# A minibinder against an Fe-S hydro-lyase catalytic domain

A proline just short of the target's C-terminus was the landmark of this site, ringed by binder side chains from strands and loops. The target was the Fe-S hydro-lyase tartrate dehydratase beta-type catalytic domain-containing protein from Eubacteriales.

Target sequence: MKKIRVPLKTGECALKAGDLIEMTGTIYCGRDAVLPYVVEMAKNDTLLDAGIDIEGAVIFHTAVSCAGIAPTTTGKPEIEGSIVPLSEKGAKFHLGKGRILPETIAGLKQNGAYFLITPPVAALLTAAMSGCRVALHPEFGMEAFYEITVTDFPAIVAVADGESIFPD

Starting minibinder, 82 residues: SEELDMIVRVFLLEDKNGNEVFLVAIMPDDDSEPLTITYDAITDVIAEYDEDGDLSSLEFEYDGKTYLVDFSGVTPKLILLN

The predicted pose of the binder on its target:
């Protein structure tokens, strides 16, 4: 089990597909409603002006509610379509569920970024969470872009360096 | 039955056809390498879900033994059934 501090500092990560990790630090959360806006701001270089630093960041594909957090299927176009553009702007880990496309795997490799999967147990994930704030678009409610604080947040590296744990 | 003193994690994957499969990782508490039991090494999988749709337990056979992962508490428990 590899323990990783997030956001990741430059040059400190050599993960392989199948590696088991636990993350401590801050994680961004967003899914299909908000991620297109985050991508547009990343492309326009306006995220830092809004207080959002995606360099080395984790982007977790989830809504955030009083009931907690649980992964959303990454394969939705607005969610999966965010992975390569955000990786190009410095995001390092994309966390969700389900299978991603070969072109997304190739884009992750080109940018030295990773796709992660969480255990399918919302109570386990929510117990790792100790705080949250709305980072962008509070009018979206649960679908806003959130920043959460986590300790020993569990994941498996599903895609790294062009390699995938998804079965054929 | 015997509760094993190990960290267990369960992950849900998809095969190329969209079928759901489970991967089970068992981590000893002594810095030794984790045992990752891939979907093709387990049989007789029985998944139970609570009323919220969360996985509440996973029963499977591996290497001639029957295991149960119990998610009813915050920390998953690994139980050897036989």
């Amino acid at each position: 089990m590899k323990k990783i501090r997030v956001p990741l500092k430059t040059g400190e990560c050599a993960l392989k597909a199948g590696d088991l990790i636990e993350m401590t630090g801050t994680i961004y959360c967003g899914r299909d409603a908000v991620l297109p806006y985050v991508v547009e701001m990343a492309k326009n270089d306006t995220l830092l002006d809004a207080g959002i630093d995606i360099e080395g960041a984790v982007i977790f594909h989830t809504a955030v509610s009083c009931a907690g957090i649980a992964p959303t299927t990454t394969g939705k176009p607005e969610i999966e379509g965010s992975i390569v553009p955000l990786s190009e702007k410095g995001a390092k880990f994309h966390l969700g569920k389900g299978r991603i496309l070969p072109e997304t795997i190739a884009g992750l490799k080109q940018n030295g970024a990773y796709f992660l999967i969480t255990p399918p147990v919302a109570a386990l994930l929510t117990a790792a969470m100790s705080g949250c704030r709305v980072a962008l678009h509070p009018e979206f409610g649960m679908e806003a872009f959130y920043e959460i604080t986590v300790t020993d947040f569990p994941a498996i590296v599903a895609v790294a360096d062009g390699e995938s744990i998804f079965p054929d | 039955s015997e509760e094993l003193d190990m960290i267990v994690r369960v992950f849900l994957l998809e095969d190329k056809n969209g079928n759901e499969v489970f991967l089970v990782a068992i981590m000893p508490d002594d810095d030794s390498e984790p045992l990752t039991i891939t979907y093709d090494a387990i049989t007789d999988v029985i998944a139970e879900y609570d009323e919220d749709g969360d996985l509440s337990s996973l029963e499977f056979e591996y290497d001639g033994k029957t295991y149960l992962v119990d998610f009813s508490g915050v920390t998953p428990k690994l139980i050897l059934l036989n």

All structures and binding effects described here were predicted by computer, not measured at the bench. Each variant was made from the current lead, initially the starting design, and compared with it.

## The loop at Ala122 and the first strand

Binder Asp54 lay against target Ala122 and hydrogen-bonded to its backbone. With Asp54→Tyr, the ranking hardly moved, and the swap was not kept. The tyrosine lost that bond but touched target Ala70 and Ala122, while binder Val74 reached target Ala127, so new packing may have offset the loss.

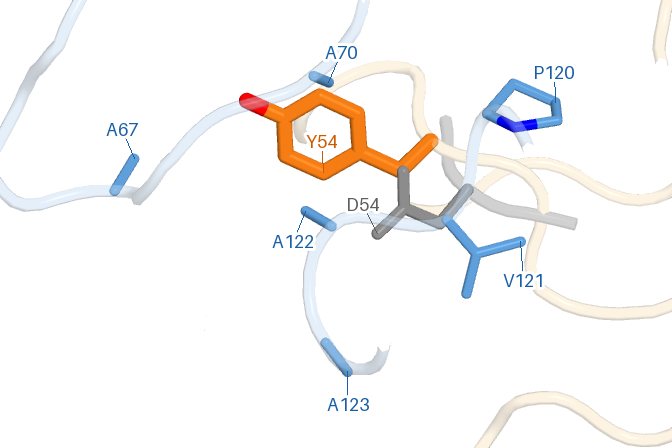
Asp54→Tyr, with the old side chain in gray, the new one in orange, and target residues including Ala70 and Ala122 in blue. The close-ups each come from a single predicted structure, whose polar contacts are dashed; the description keeps to bonds found in a majority of the models.

Phe11→Val + Asp15→Val + Tyr39→Arg changed separate patches. Binder Phe11 sat in a pocket formed by target Leu20, Ile117, Thr118, Pro119, Ala155 and Ile156, while Asp15 and Tyr39 flanked the target's landmark Pro167. Predicted affinity fell sharply. No reliable complex emerged, perhaps because both patches were disturbed together.

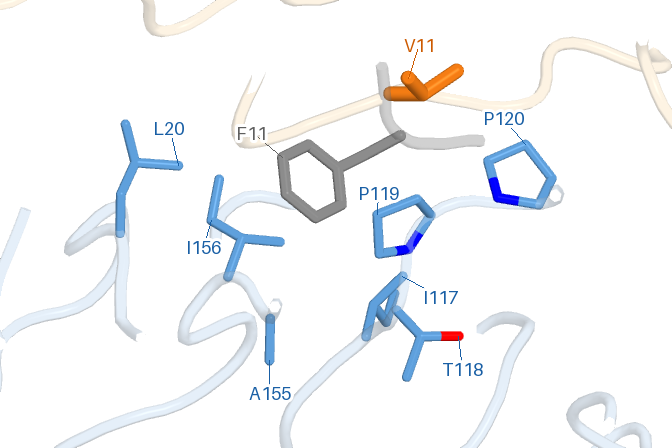
Phe11→Val among target Leu20, Ile117 and Ile156, overlaid on the lead's pose.

In Glu14→Arg + Asp15→Tyr + Leu55→Lys, the original glutamate touched target Gly98 and made a backbone hydrogen bond to Arg99, and the aspartate and leucine met target Pro167 and Pro120, respectively. The variant ranked far lower. Its placement was uncertain, and no single swap could be blamed.

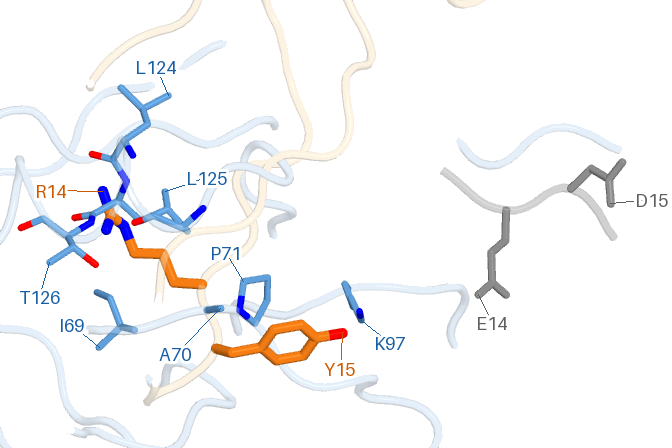
Glu14→Arg + Asp15→Tyr on the lead's pose, with target Ala70, Lys97 and Leu124.

Val10→Glu replaced a first-strand residue that only grazed target Pro119 and Pro120. The ranking dropped steeply, and no convincing binding mode remained. Such light contacts did not explain this, though a charge here might have unsettled the binder's own fold.

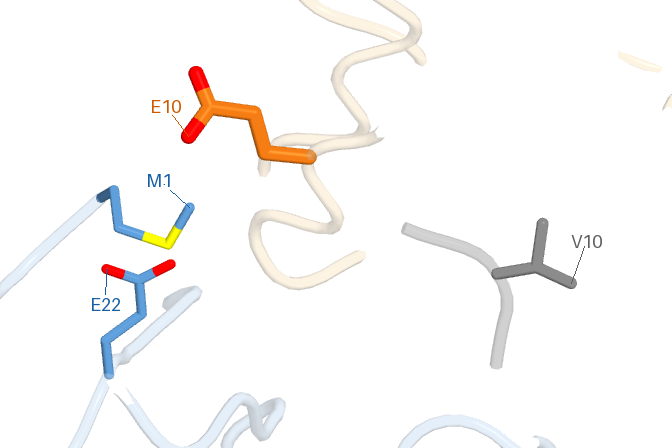
Val10→Glu superposed on the lead's pose, with target Met1 and Glu22.

## The target's tail

Lys16→Leu altered a binder loop residue that rested against target Asp168 and shared a main-chain hydrogen bond with Pro167. Predicted affinity held about level, and the lead stayed. Leucine touched target Arg99 and Asp168 without that bond, binder Leu13 gained target Phe166, and binder Glu14 left Gly98, apparently an even trade.

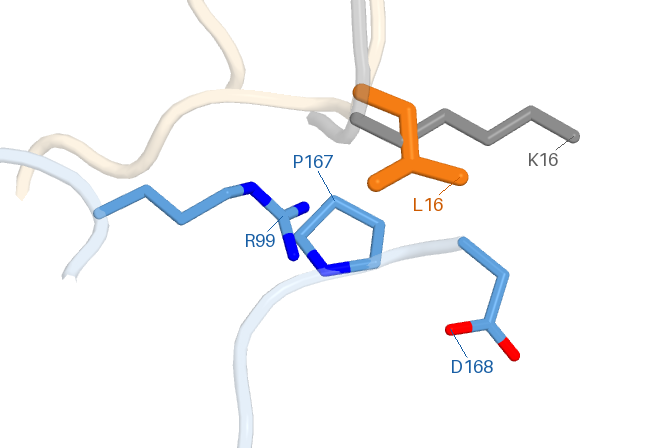
Lys16→Leu beside target Arg99, Pro167 and Asp168.

## Around Leu20 and the pocket

Arg9→Asn + Phe11→Asn + Tyr39→Thr replaced the binder's salt-bridge partner for target Glu22, its pocket ring and a contact with Pro167. This variant ranked far below the current lead. It could not be placed reliably, plausibly because short polar side chains supplied neither charge pairing nor hydrophobic bulk.

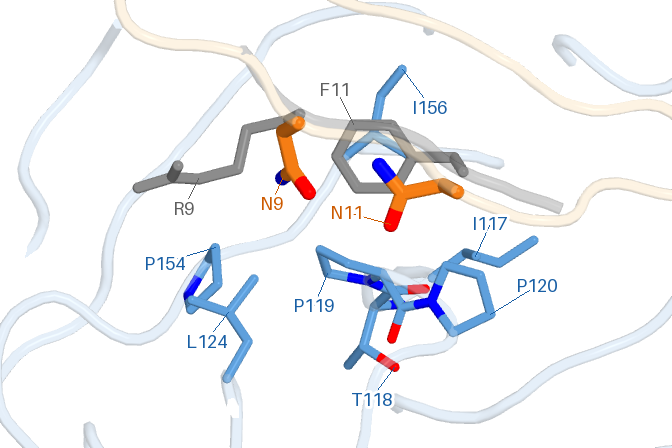
Arg9→Asn + Phe11→Asn on the lead's pose, with target Ile117, Pro154 and Ile156.

Phe11→Leu + Leu12→Tyr + Leu13→Met covered the pocket residue and its strand neighbours, of which Leu12 touched target Pro120 and Leu13 touched target Ile165 and Pro167. A large fall in predicted affinity followed. With no trustworthy pose, the contacts offered no explanation.

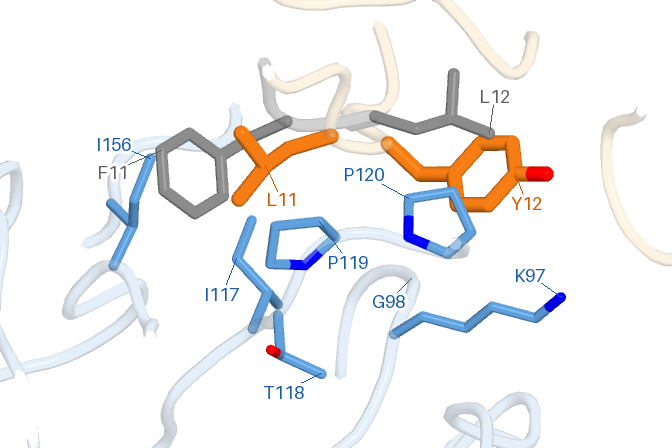
Phe11→Leu + Leu12→Tyr with target Lys97, Ile117 and Pro120.

On the binder's second strand, Ala25→Ser changed a residue resting on target Leu20. It ranked alongside the current lead and was not adopted. Serine kept the contact, suggesting room for a small hydroxyl.

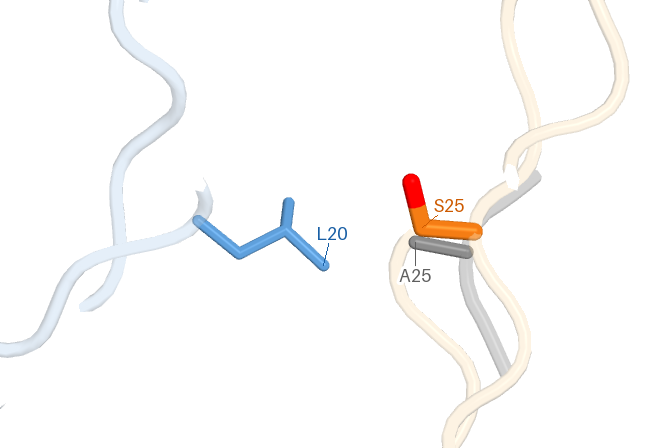
Ala25→Ser next to target Leu20.

Phe11→Leu then came alone, changing only the binder residue in the pocket. Predicted affinity dropped heavily, and the binder had no well-defined position. Since leucine is also hydrophobic, the pocket probably needed the size or flat shape of the ring.

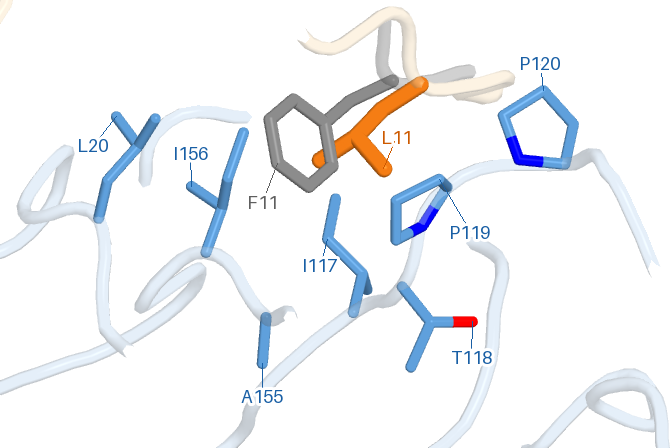
Phe11→Leu with target Leu20, Pro119 and Ile156.

Phe11→Trp put a larger ring in the same pocket. The variant ranked lower, though less drastically than with leucine. Tryptophan retained the pocket contacts and added a hydrogen bond to the backbone of target Ile117, while binder Leu13 gained target Phe166. The added contacts did not account for the decline, but the indole may have fitted less comfortably.

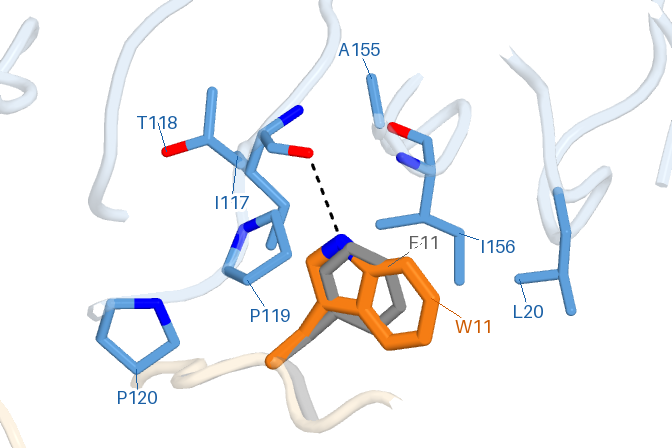
Phe11→Trp among target Ile117, Thr118 and Ala155.

## The first strand, between Pro167 and Arg99

Leu13→Val + Lys16→Thr + Tyr39→Leu changed binder residues that all met target Pro167, with Leu13 also on Ile165 and Lys16 on Asp168. The result ranked much lower. Val13 touched target Phe166 and Thr16 kept Asp168, but Leu39 found no lasting partner. Binder Asp15 and Val21 also came off Pro167, and Leu23 off Ile156, suggesting that the smaller side chains together loosened the cradle around the tail.

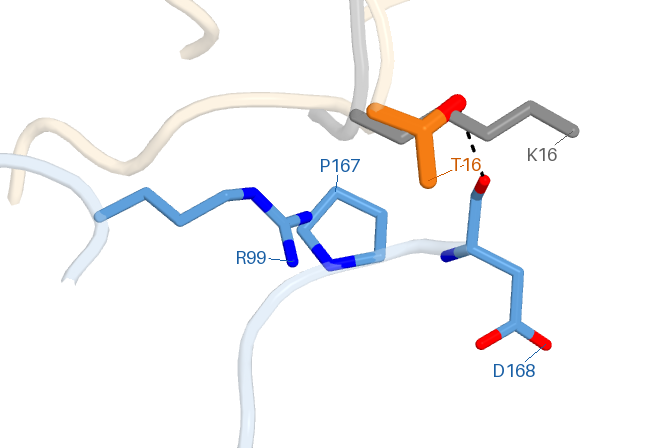
Lys16→Thr near target Arg99, Pro167 and Asp168.

Glu14→Lys reversed the binder's charge beside target Gly98 and Arg99. Predicted affinity was essentially unchanged, so glutamate stayed. Lysine preserved both the packing and the backbone hydrogen bond, implying that charge mattered little here.

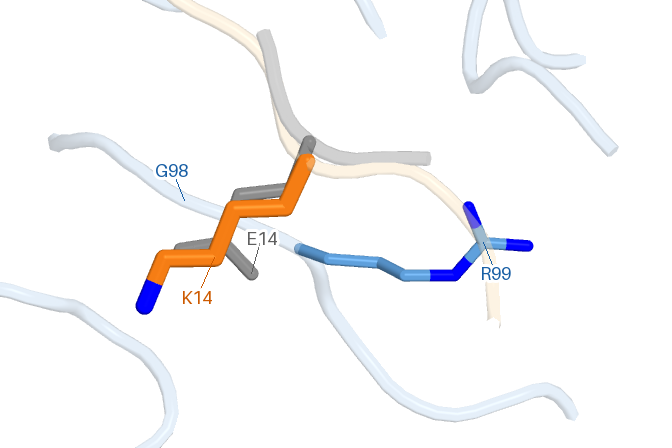
Glu14→Lys beside target Gly98 and Arg99.

Phe11→Ala + Leu13→Arg + Asp54→Lys altered the binder's contacts with the pocket, the tail and Ala122, respectively. Predicted affinity fell a long way, with no credible pose. An emptied pocket would fit the earlier results, although the new positive charges could also have contributed.

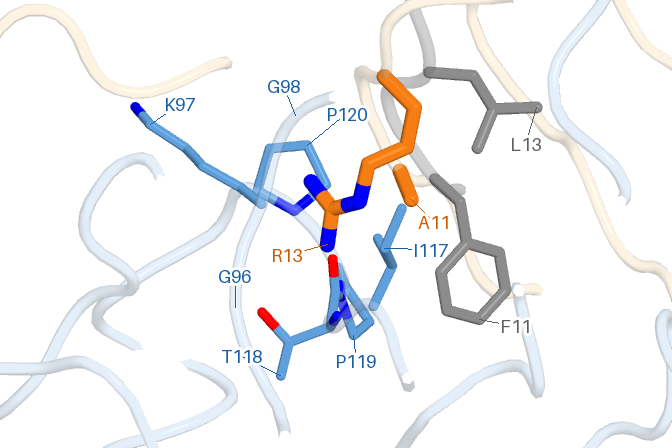
Phe11→Ala + Leu13→Arg overlaid on the lead's pose, with target Lys97, Ile117 and Pro119.

Glu14→Tyr put a ring where the binder's glutamate met target Gly98 and Arg99. This variant ranked higher and became the current lead. Tyrosine made the same contacts, so nothing local explained the gain. Elsewhere, binder Asp30 formed a main-chain hydrogen bond with target Met1 and a salt bridge with Lys3, while approaching the like-charged Glu22. A subtle reseating of the binder may have been responsible.

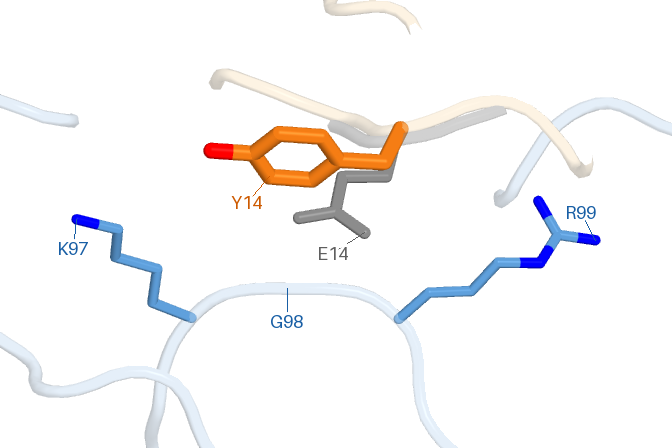
Glu14→Tyr with target Lys97, Gly98 and Arg99.

## The edge at Met1 and Glu22, and the adjoining strands

With Tyr14 carried forward, Asp30→Lys reversed the charge of the binder loop residue beside target Met1, Lys3 and Glu22. The ranking stayed about the same, and the lead was retained. Lysine kept the main-chain bond, lay against Met1 and Glu22, and formed salt bridges with target Glu22 and Asp152. Repulsion from Lys3, and a lost contact between binder Asp54 and target Val121, may have cancelled the benefit.

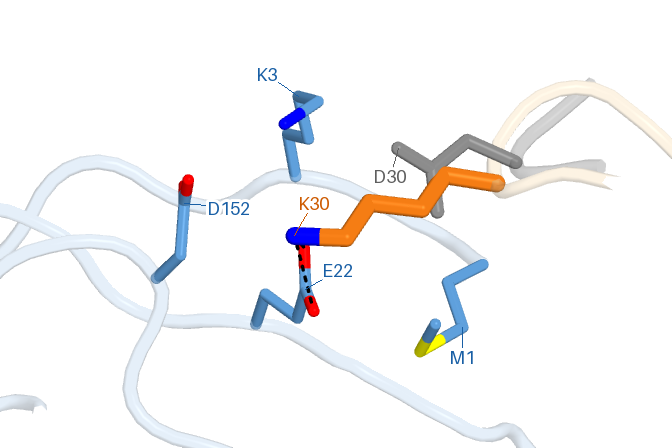
Asp30→Lys among target Met1, Lys3, Glu22 and Asp152.

Arg9→Phe exchanged the binder arginine paired with target Glu22 for an aromatic ring. Predicted affinity fell. Phenylalanine settled against target Met1 and Pro154, and binder Tyr14 against Arg99, but the salt bridge was gone and binder Asp30 lost its contacts. Nonpolar packing seemed a poor substitute for charge pairing at this edge.

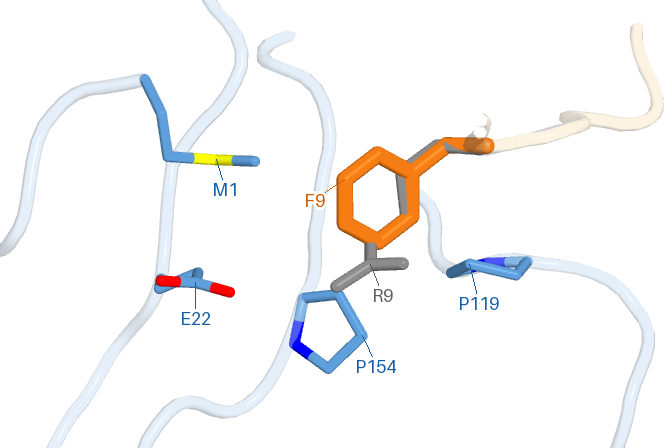
Arg9→Phe with target Met1, Glu22 and Pro154.

Val21→Tyr + Leu23→Arg + Asp30→Lys combined the loop swap with second-strand changes, where binder Val21 touched target Pro167 and Leu23 touched Ile156. Predicted affinity rose, making this the current lead. Tyr21 stayed on Pro167, Arg23 spanned target Ile156 and Ile165, and Lys30 repeated its earlier contacts, while binder Leu12 and Asp54 left Pro120 and Val121. Because Asp30→Lys alone had been neutral, the larger strand residues probably helped, perhaps by covering more of the tail, but neither was tested separately.

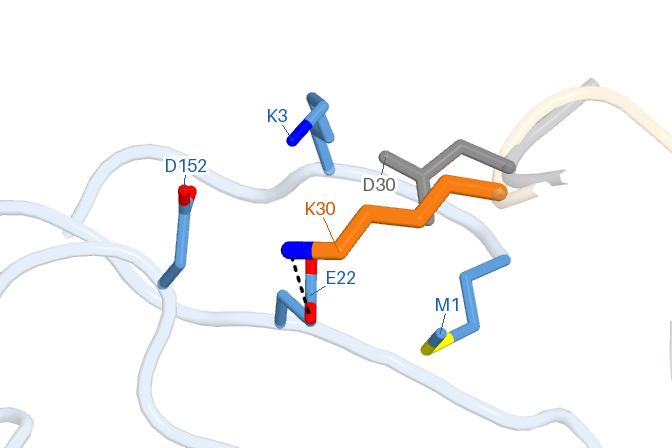
Asp30→Lys with target Met1, Lys3, Glu22 and Asp152.

Arg9→Glu + Phe11→Ile + Tyr39→Phe changed the binder's partners for target Glu22, the pocket and Pro167. The variant ranked far lower and gave no dependable complex. An acid facing Glu22 and a pocket without its ring were both plausible causes.

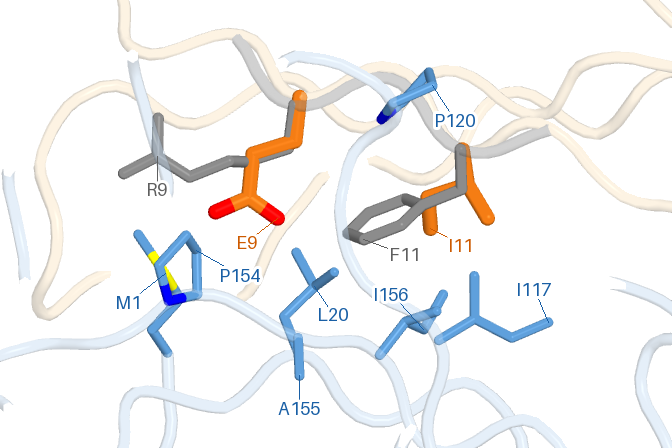
Arg9→Glu + Phe11→Ile on the lead's pose, with target Met1, Leu20 and Ile156.

## The interface as a whole

The best design carried Glu14→Tyr + Val21→Tyr + Leu23→Arg + Asp30→Lys. It ranked far higher than the starting design, and its interface was predicted with confidence.

Final sequence: SEELDMIVRVFLLYDKNGNEYFRVAIMPDKDSEPLTITYDAITDVIAEYDEDGDLSSLEFEYDGKTYLVDFSGVTPKLILLN

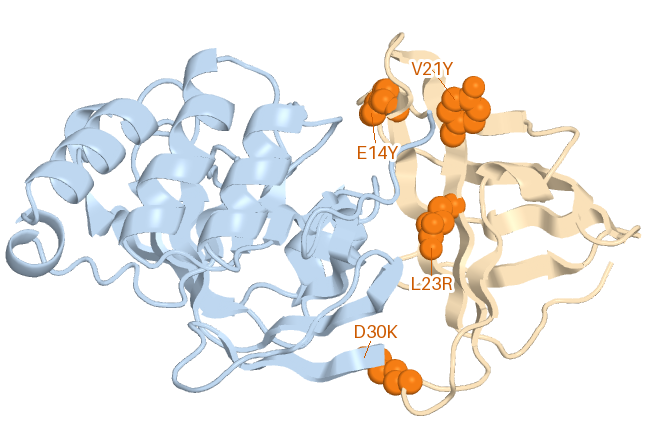
The final complex, with the target in pale blue, the binder in pale orange and the side chains changed from the start as orange spheres.

Above all, the predictions favored phenylalanine at binder position 11, in the hydrophobic pocket around target Leu20 and Ile156. They also favored a full cradle for target Pro167, built from binder Leu13, Asp15, Tyr21 and Tyr39, and a positive Arg9 opposite target Glu22. Tyrosine was preferred at binder position 14, and the bulky Tyr21 and long Arg23 were favored as a set with Lys30. Binder positions 16, 25, 30 and 54 tolerated the single swaps tried.

The changes to avoid, by these predictions, were an aliphatic or oversized residue at binder position 11, glutamate at 10, trading the Arg9 salt bridge for a ring, and jointly shortening the side chains around the target's tail.